Mutating a nanobody against DndE

The target is the archaeal DNA sulfur modification protein DndE.

Target sequence: MESFNRIRISSDSTIKLRTLKTRTGLTPNLLCRIGLCYSLNKGPTPKGITEIDEEGQEFNRYTLTGQFDIYIIALIKQRCLIDEINPKSSFIEQFKLHLNNGIQLMYGRVRSLMDINNLLDDTK

Starting nanobody, numbered sequentially along the chain: DVQLVESGGGLVQAGGSLGLSCAASGTTSNILLMGWYRQAPGKQREMVATSTKNGKTLYADSAKGRFTISRDNAKNTVYLQMNSLKPEDTAVYYCNYDKTDENDDWETYWGQGTQVTVSS

The predicted pose of the binder on its target:
């Protein structure tokens, strides 16, 4: 498995993350962690989005994943297998796609901190 | 520990143009976003234009095609060129900077604002 220490989100995701921080009061890394997990649980990323700009916020990977790094790795691999994607060749790409997709989904669904709880109900 | 100084506001006739600038001083490393917001009387502050450090921009629908944001990273200065101004653009314009810290969190800084008034 190829190790990496830093990951960068898109410019659009960065601007939306700024809005999410204002709405919720949560830190950017925590919002990204929630969004990533939400996107992984929802399904594959939208088709036709295979490349995204990487000109936004850069994160330390372990600040982003926190104490759940091993769990998040497992979730990404599981998502890849369900979606018939080779996790060995696409792991980092899928990480980036789901991270940016998670921010998009939260931007559309989360208007305040209390709406984070509503994300859990949407997973059924 | 970042100070923002806006300039360039004023009174202009509808259809006219106005350029705003905002210089940041102090500890300016790690500036991520630089942008312009505006607030008309009785309304909430709204985004007008935002620029990333790498030059990507996002505009509010009301600004697209009329306003141009640019930045000079060497001078830590952001500009807003406003063309085809309408009375609806009348507001106090604020620049802002978002700066990352060592924990990947953000600190947001605002200027004191500059008045733009567009007469018909």
């Amino acid at each position: 498995m190829e190790s990496f220490n830093r990951i960068r989100i898109s410019s659009d995701s960065t601007i939306k993350l700024r809005t999410l921080k204002t709405r919720t009061g949560l830190t950017p890394n925590l919002l990204c962690r929630i969004g990533l997990c939400y996107s992984l649980n929802k399904g594959p990323t939208p088709k036709g989005i295979t490349e995204i700009d990487e000109e936004g916020q850069e994160f330390n990977r372990y600040t982003l994943t926190g104490q759940f790094d091993i769990y998040i790795i497992a979730l990404i691999k599981q998502r890849c297998l369900i979606d018939e994607i080779n996790p060995k060749s696409s792991f980092i790409e899928q990480f980036k796609l789901h991270l940016n997709n998670g921010i998009q989904l939260m931007y559309g669904r989360v208007r305040s901190l209390m709406d984070i709880n509503n994300l859990l109900d949407d997973t059924k | 520990d970042v100070q923002l100084v806006e300039s360039g506001g004023g009174l202009v006739q509808a259809g006219g143009s106005l350029g705003l600038s905002c210089a940041a001083s102090g500890t300016t490393s790690n500036i991520l976003l630089m942008g312009w917001y505006r607030q008309a009387p009785g309304k909430q502050r709204e985004m007008v234009a935002t620029s990333t450090k790498n030059g990507k921009t996002l505009y509010a629908d009301s600004a697209k095609g009329r306003f141009t944001i640019s930045r000079d990273n060497a001078k830590n200065t952001v500009y807003l060129q406003m063309n085809s101004l309408k009375p609806e653009d009348t507001a106090v314009y604020y620049c802002n900077y978002d700066k990352t810290d060592e924990n990947d969190d953000w600190e947001t800084y605002w200027g004191q604002g500059t008045q733009v008034t567009v007469s018909s």

All structures and outcomes here are computed predictions, not measurements.

Q: What is the predicted effect on binding of mutating binder lysine 56 to tyrosine?

A: Positive. In CDR2, Lys56 touches only target Ser11, whereas tyrosine also lies against Asp12 and Ile15 and hydrogen bonds to Asp12. The ring and hydroxyl plausibly suit this partly polar helical surface. Elsewhere, binder Tyr37 and Leu58 gain contacts, and Asp104 forms a salt bridge while Asp105 loses one. This candidate becomes the parent sequence.

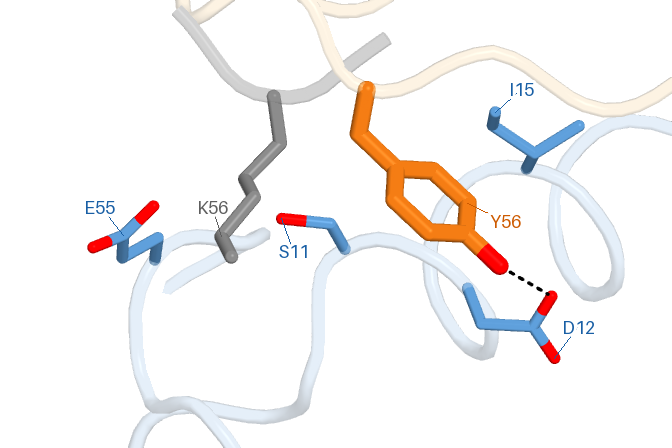
Lysine 56 (old side chain, gray) to tyrosine (new, orange), with target Ser11, Asp12, Ile15 and Glu55 in blue. Only one of the repeated predictions is pictured each time, with dashes for its possible hydrogen bonds; some don't hold up in repeat predictions, and the text doesn't count them.

Q: With tyrosine 56 to arginine and aspartate 98 to glutamine, is the binder predicted to hold more tightly or more loosely than the parent?

A: Far more loosely, with no reliable binding pose. The mutations remove both the Tyr56 ring and the charge that lets CDR3's Asp98 form a salt bridge with target Arg18. Either loss could matter, and the parent stays.

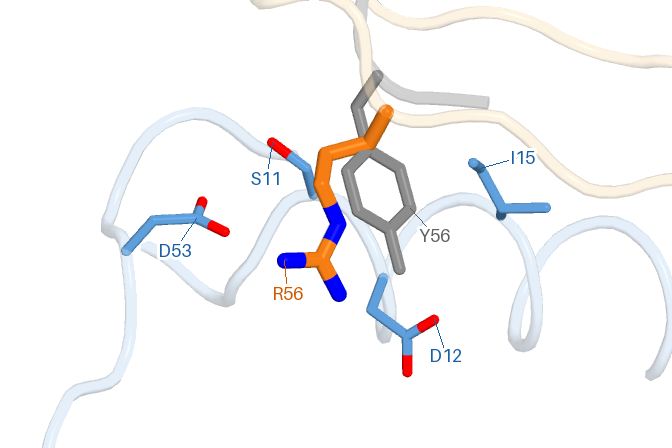
Tyrosine 56 to arginine, with target Ser11, Asp12, Ile15 and Asp53.

Q: A colleague expects threonine 52 to asparagine with asparagine 54 to leucine to weaken binding. Does the prediction agree?

A: Yes, and both are dropped. In CDR2, Asn52 hydrogen bonds to target Ser11 but gives up threonine's packing against Ser11 and Ile15, while Leu54 rests more fully on target Glu55. Lost nonpolar contact may be the cost, though neither mutation is tried alone.

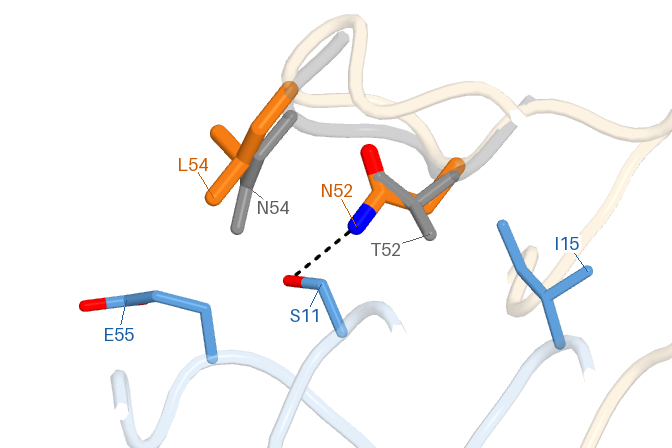
Threonine 52 to asparagine and asparagine 54 to leucine, with target Ser11, Ile15 and Glu55.

Q: Would a candidate with threonine 57 to alanine and aspartate 101 to asparagine outcompete the parent?

A: Yes, it is predicted to, and it becomes the parent. The mutated residues' contacts do not explain why: CDR2 position 57 only grazes target Ile15 either way, and CDR3 position 101 makes no lasting contact. The effect may be indirect, since binder Asn54 gains a hydrogen bond to target Ser11 and binder Asp105 regains its salt bridge with target Lys21, although other contacts disappear.

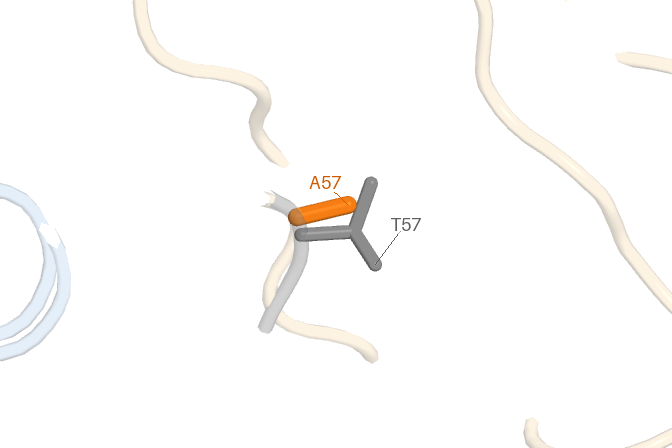
Threonine 57 to alanine, with no target residue near enough to draw.

Q: What is the predicted effect of combining leucine 32 to alanine, leucine 33 to asparagine, tyrosine 56 to arginine and tryptophan 106 to tyrosine?

A: Strongly negative, with no dependable pose, so the parent stays. Both CDR1 leucines normally cover target Thr14, with Leu32 also reaching Gln57 and Leu33 reaching Arg18. CDR3's Trp106 spans target Thr14, Leu17, Arg18, Pro28 and Gln57. Shrinking all three while replacing Tyr56 probably removes too much packing.

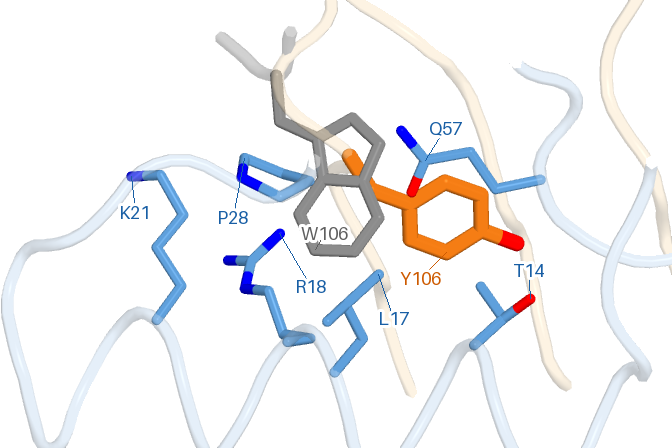
Tryptophan 106 to tyrosine, with target Thr14, Leu17, Arg18, Lys21, Pro28 and Gln57.

Q: Do tyrosine 56 to threonine, leucine 58 to phenylalanine, aspartate 98 to glycine and aspartate 104 to histidine together tighten or loosen predicted binding?

A: They loosen it greatly, leaving no credible pose, and are discarded. Besides removing the Tyr56 ring and Asp98 charge, they alter Leu58, which lies on target Ile15 and Lys16, and Asp104, which hydrogen bonds to target Thr63 and the Asn60 backbone. No single cause can be identified.

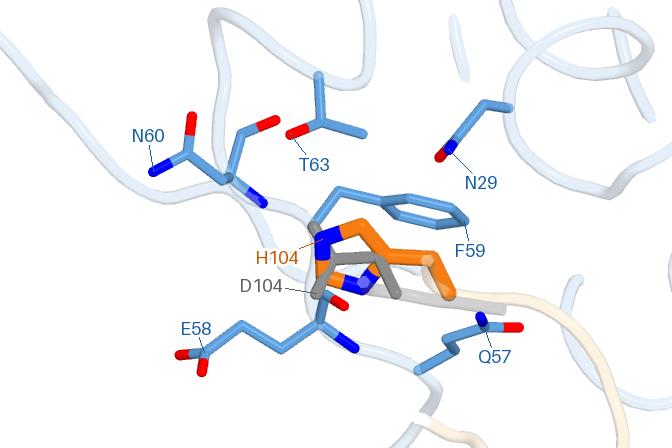
Aspartate 104 to histidine, with target residues including Phe59, Asn60 and Thr63.

Q: Is a colleague right to expect poorer binding from tyrosine 56 to lysine alone?

A: Yes, according to the prediction. Lysine again touches only target Ser11, losing Ile15 and Asp12. Despite its positive charge it forms no salt bridge with Asp12, so the parent keeps tyrosine.

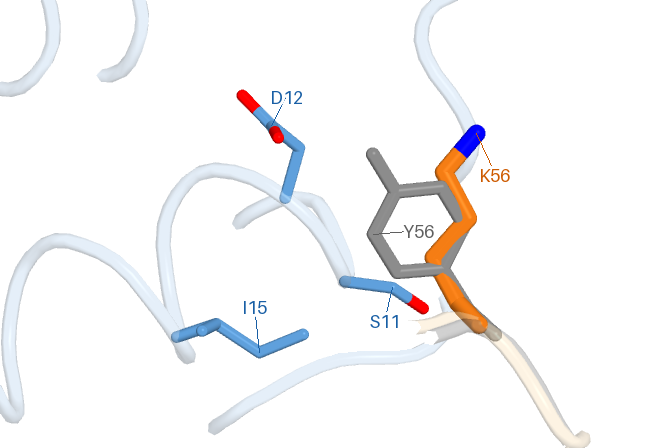
Tyrosine 56 to lysine, with target Ser11, Asp12 and Ile15.

Q: Would a candidate with aspartate 98 to tyrosine outcompete the parent?

A: No, it is predicted to lose. The ring still lies against target Arg18 but cannot form the salt bridge. Binder Tyr37 gains a hydrogen bond to Arg18, apparently too little compensation, and binder Asp104 loses its bond to the target backbone. Aspartate stays.

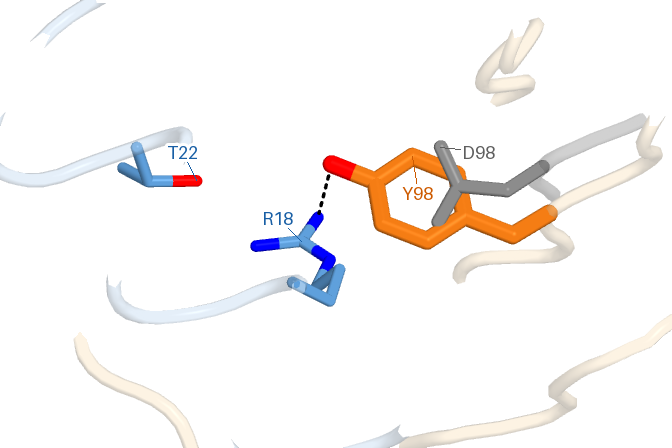
Aspartate 98 to tyrosine, with target Arg18 and Thr22.

Q: What is the predicted effect of aspartate 98 to phenylalanine?

A: Strongly negative, so it is dropped. Again packing on target Arg18 survives without the salt bridge, which suggests that charge matters more than bulk here. Binder Asn54 and Asp105 also lose their bonds to target Ser11 and Lys21, perhaps explaining the larger fall.

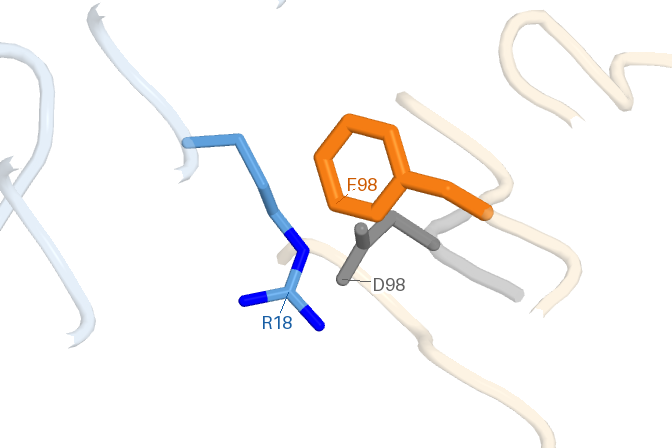
Aspartate 98 to phenylalanine, with target Arg18.

Q: Does tyrosine 56 to tryptophan give tighter or looser predicted binding?

A: Looser, and the parent stays. Tryptophan covers the same target residues, Ser11, Asp12 and Ile15, but makes no hydrogen bond to Asp12. A larger ring seems no substitute for a well-placed hydroxyl.

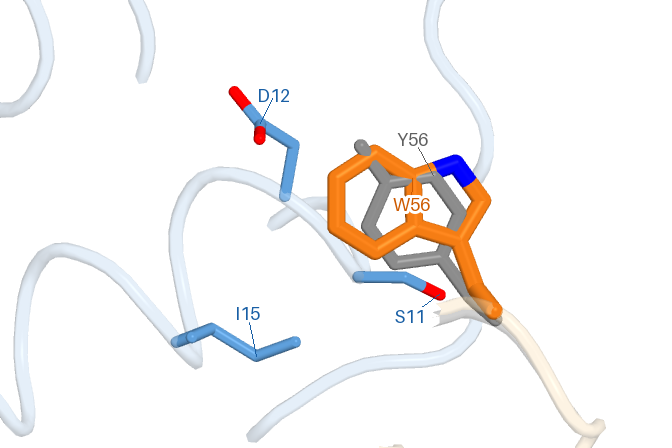
Tyrosine 56 to tryptophan, with target Ser11, Asp12 and Ile15.

Q: A colleague expects weaker binding from serine 29 to aspartate, threonine 52 to leucine, tryptophan 106 to threonine and glutamate 107 to aspartate. Is that the prediction?

A: No, predicted binding is comparable, and the parent stays. Thr106 gives up tryptophan's broad packing and its hydrogen bond to target Gln57, bonding to target Lys21 instead. Leu52 adds target Thr14 to the Ser11 and Ile15 contacts, while binder positions 29 and 107 stay out of steady contact. Gains and losses may cancel.

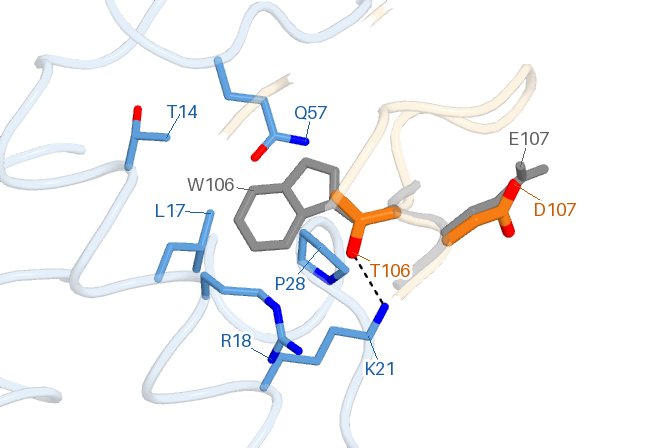
Tryptophan 106 to threonine and glutamate 107 to aspartate, with target residues including Arg18, Lys21 and Gln57.

Q: Would tyrosine 56 to lysine, threonine 100 to valine, tryptophan 106 to threonine and glutamate 107 to aspartate together outcompete the parent?

A: No, this candidate is predicted to lose badly and is discarded. Thr106 again bonds to target Lys21, and CDR3's Val100 sits more firmly on target Gln57. However, Lys56 reaches only target Ser11, and there is no Leu52. Giving up both aromatic residues plausibly leaves too little packing.

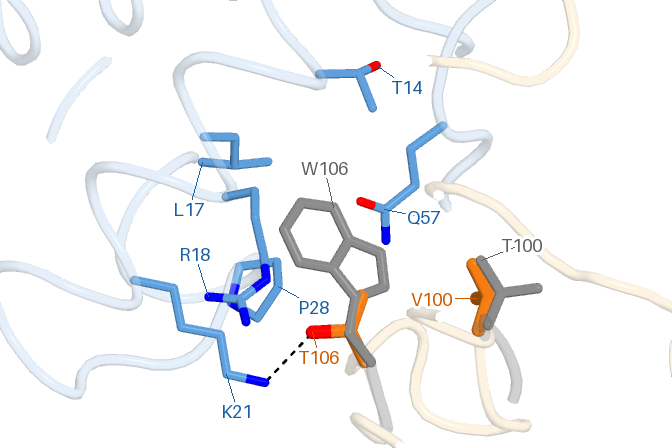
Tryptophan 106 to threonine and threonine 100 to valine, with target residues including Lys21, Pro28 and Gln57.

Q: What is the predicted effect of threonine 50 to isoleucine?

A: Neutral. Both branched side chains rest on target Ile15 from CDR2, and the greasier one finds no new partner. The parent keeps threonine.

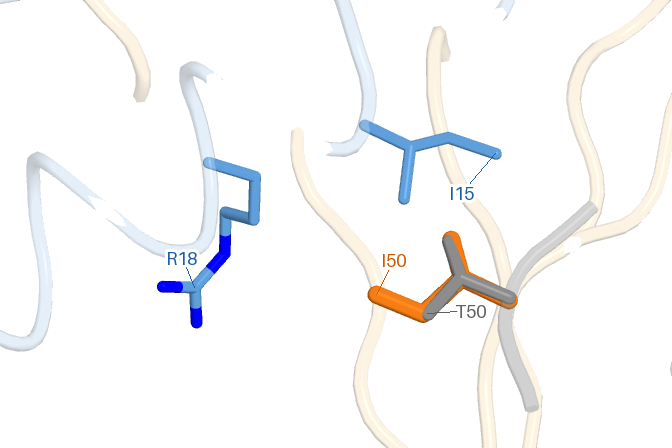
Threonine 50 to isoleucine, with target Ile15 and Arg18.

Q: Do aspartate 98 to glutamate and aspartate 105 to asparagine tighten or loosen predicted binding?

A: Neither; it is about the same, and the parent stays. Glu98 preserves the salt bridge with target Arg18, while CDR3's Asn105 trades the one with target Lys21 for contact with Thr27. Position 98 seems to accept either acid.

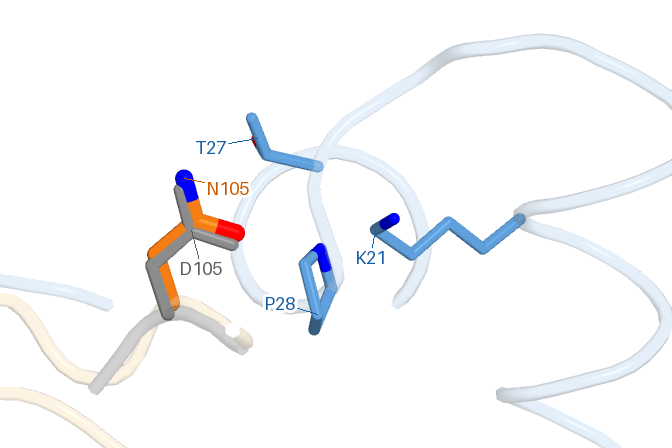
Aspartate 105 to asparagine, with target Lys21, Thr27 and Pro28.

Q: A colleague thinks tyrosine 56 to phenylalanine binds more poorly. Does the prediction agree?

A: Yes, so tyrosine stays. Phenylalanine keeps the packing on target Ser11, Asp12 and Ile15 but loses the hydrogen bond to Asp12. Since only the hydroxyl differs, this is the clearest sign that the bond contributes.

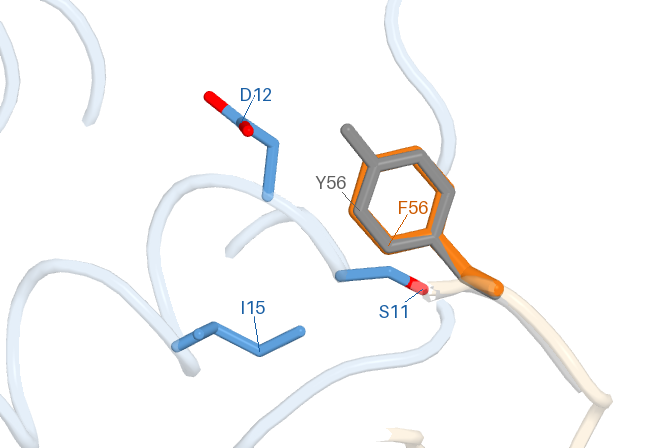
Tyrosine 56 to phenylalanine, with target Ser11, Asp12 and Ile15.

Q: Would leucine 33 to serine with threonine 52 to serine outcompete the parent?

A: No, it is predicted to fall far behind, without a trustworthy pose, and is dropped. Leu33 normally covers target Thr14 and Arg18, and Thr52 covers Ser11 and Ile15. Two small polar serines probably leave this helix face poorly covered.

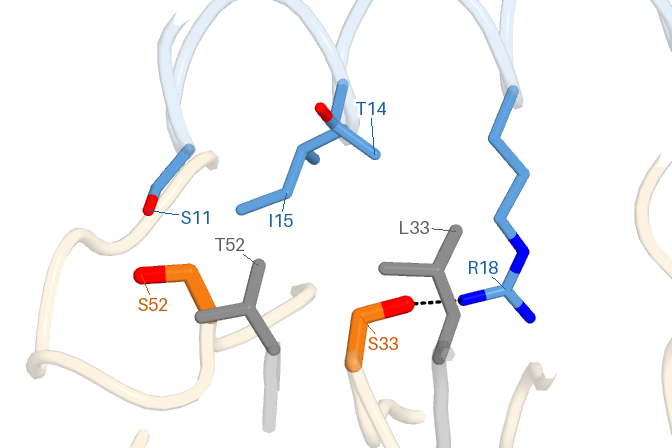
Leucine 33 to serine and threonine 52 to serine, with target Ser11, Thr14, Ile15 and Arg18.

Q: What is the predicted effect of isoleucine 31 to proline, threonine 52 to leucine, tryptophan 106 to threonine and threonine 108 to aspartate?

A: Positive, and all four are kept. The pose shifts, with Leu52 spanning target Ser11, Thr14 and Ile15, and Thr106 only brushing target Lys21. In CDR3, Asp108 forms a salt bridge with Lys21, where threonine only grazed Arg18, and binder Asp98 now pairs with Lys21 too. CDR1 position 31 makes no steady contact either way. Better charge pairing may outweigh the lost tryptophan, but no single mutation can be credited.

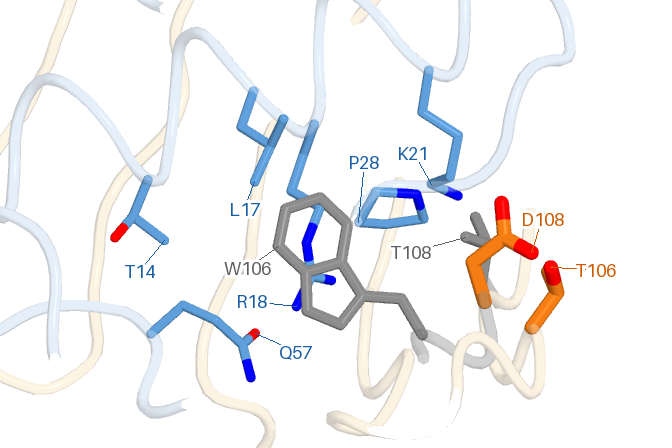
Tryptophan 106 to threonine and threonine 108 to aspartate, with target residues including Arg18, Lys21 and Gln57.

This candidate is the best overall, predicted to bind far better than the start. It carries Pro31, Leu52, Tyr56, Ala57, Asn101, Thr106 and Asp108.

Final sequence: DVQLVESGGGLVQAGGSLGLSCAASGTTSNPLLMGWYRQAPGKQREMVATSLKNGYALYADSAKGRFTISRDNAKNTVYLQMNSLKPEDTAVYYCNYDKTNENDDTEDYWGQGTQVTVSS

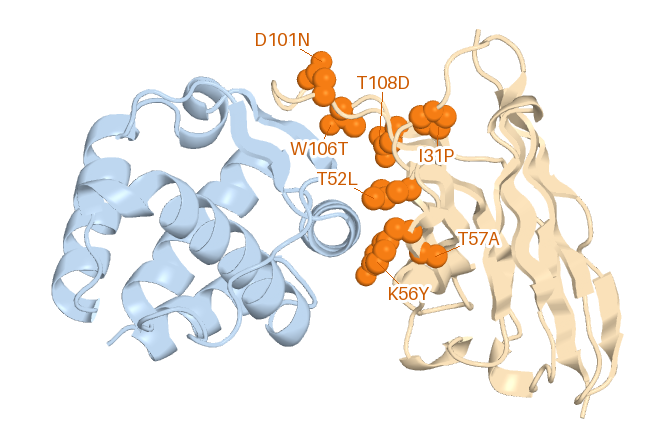
The final complex, with the target pale blue, the binder pale orange and side chains that differ from the start as orange spheres.

The predictions favor a binder that covers the target helix from Ser11 to Thr22. Binder Leu32, Leu33, Thr50, Leu52 and Leu58 supply mostly nonpolar packing around target Thr14 and Ile15. Position 56 does best as tyrosine, with its ring on target Ile15 and a hydrogen bond to Asp12.

Target Arg18 and Lys21 favor acidic partners, at binder position 98 and probably 108. In the final pose, binder Glu102 also pairs with target Arg6, and binder Asp104 hydrogen bonds to target Thr27 and Asn29. Trp106 appears replaceable, though only in candidates that keep Tyr56 and add Leu52. The predictions argue against removing the charge at 98, replacing Tyr56 even with another aromatic residue, or shrinking several packing side chains at once.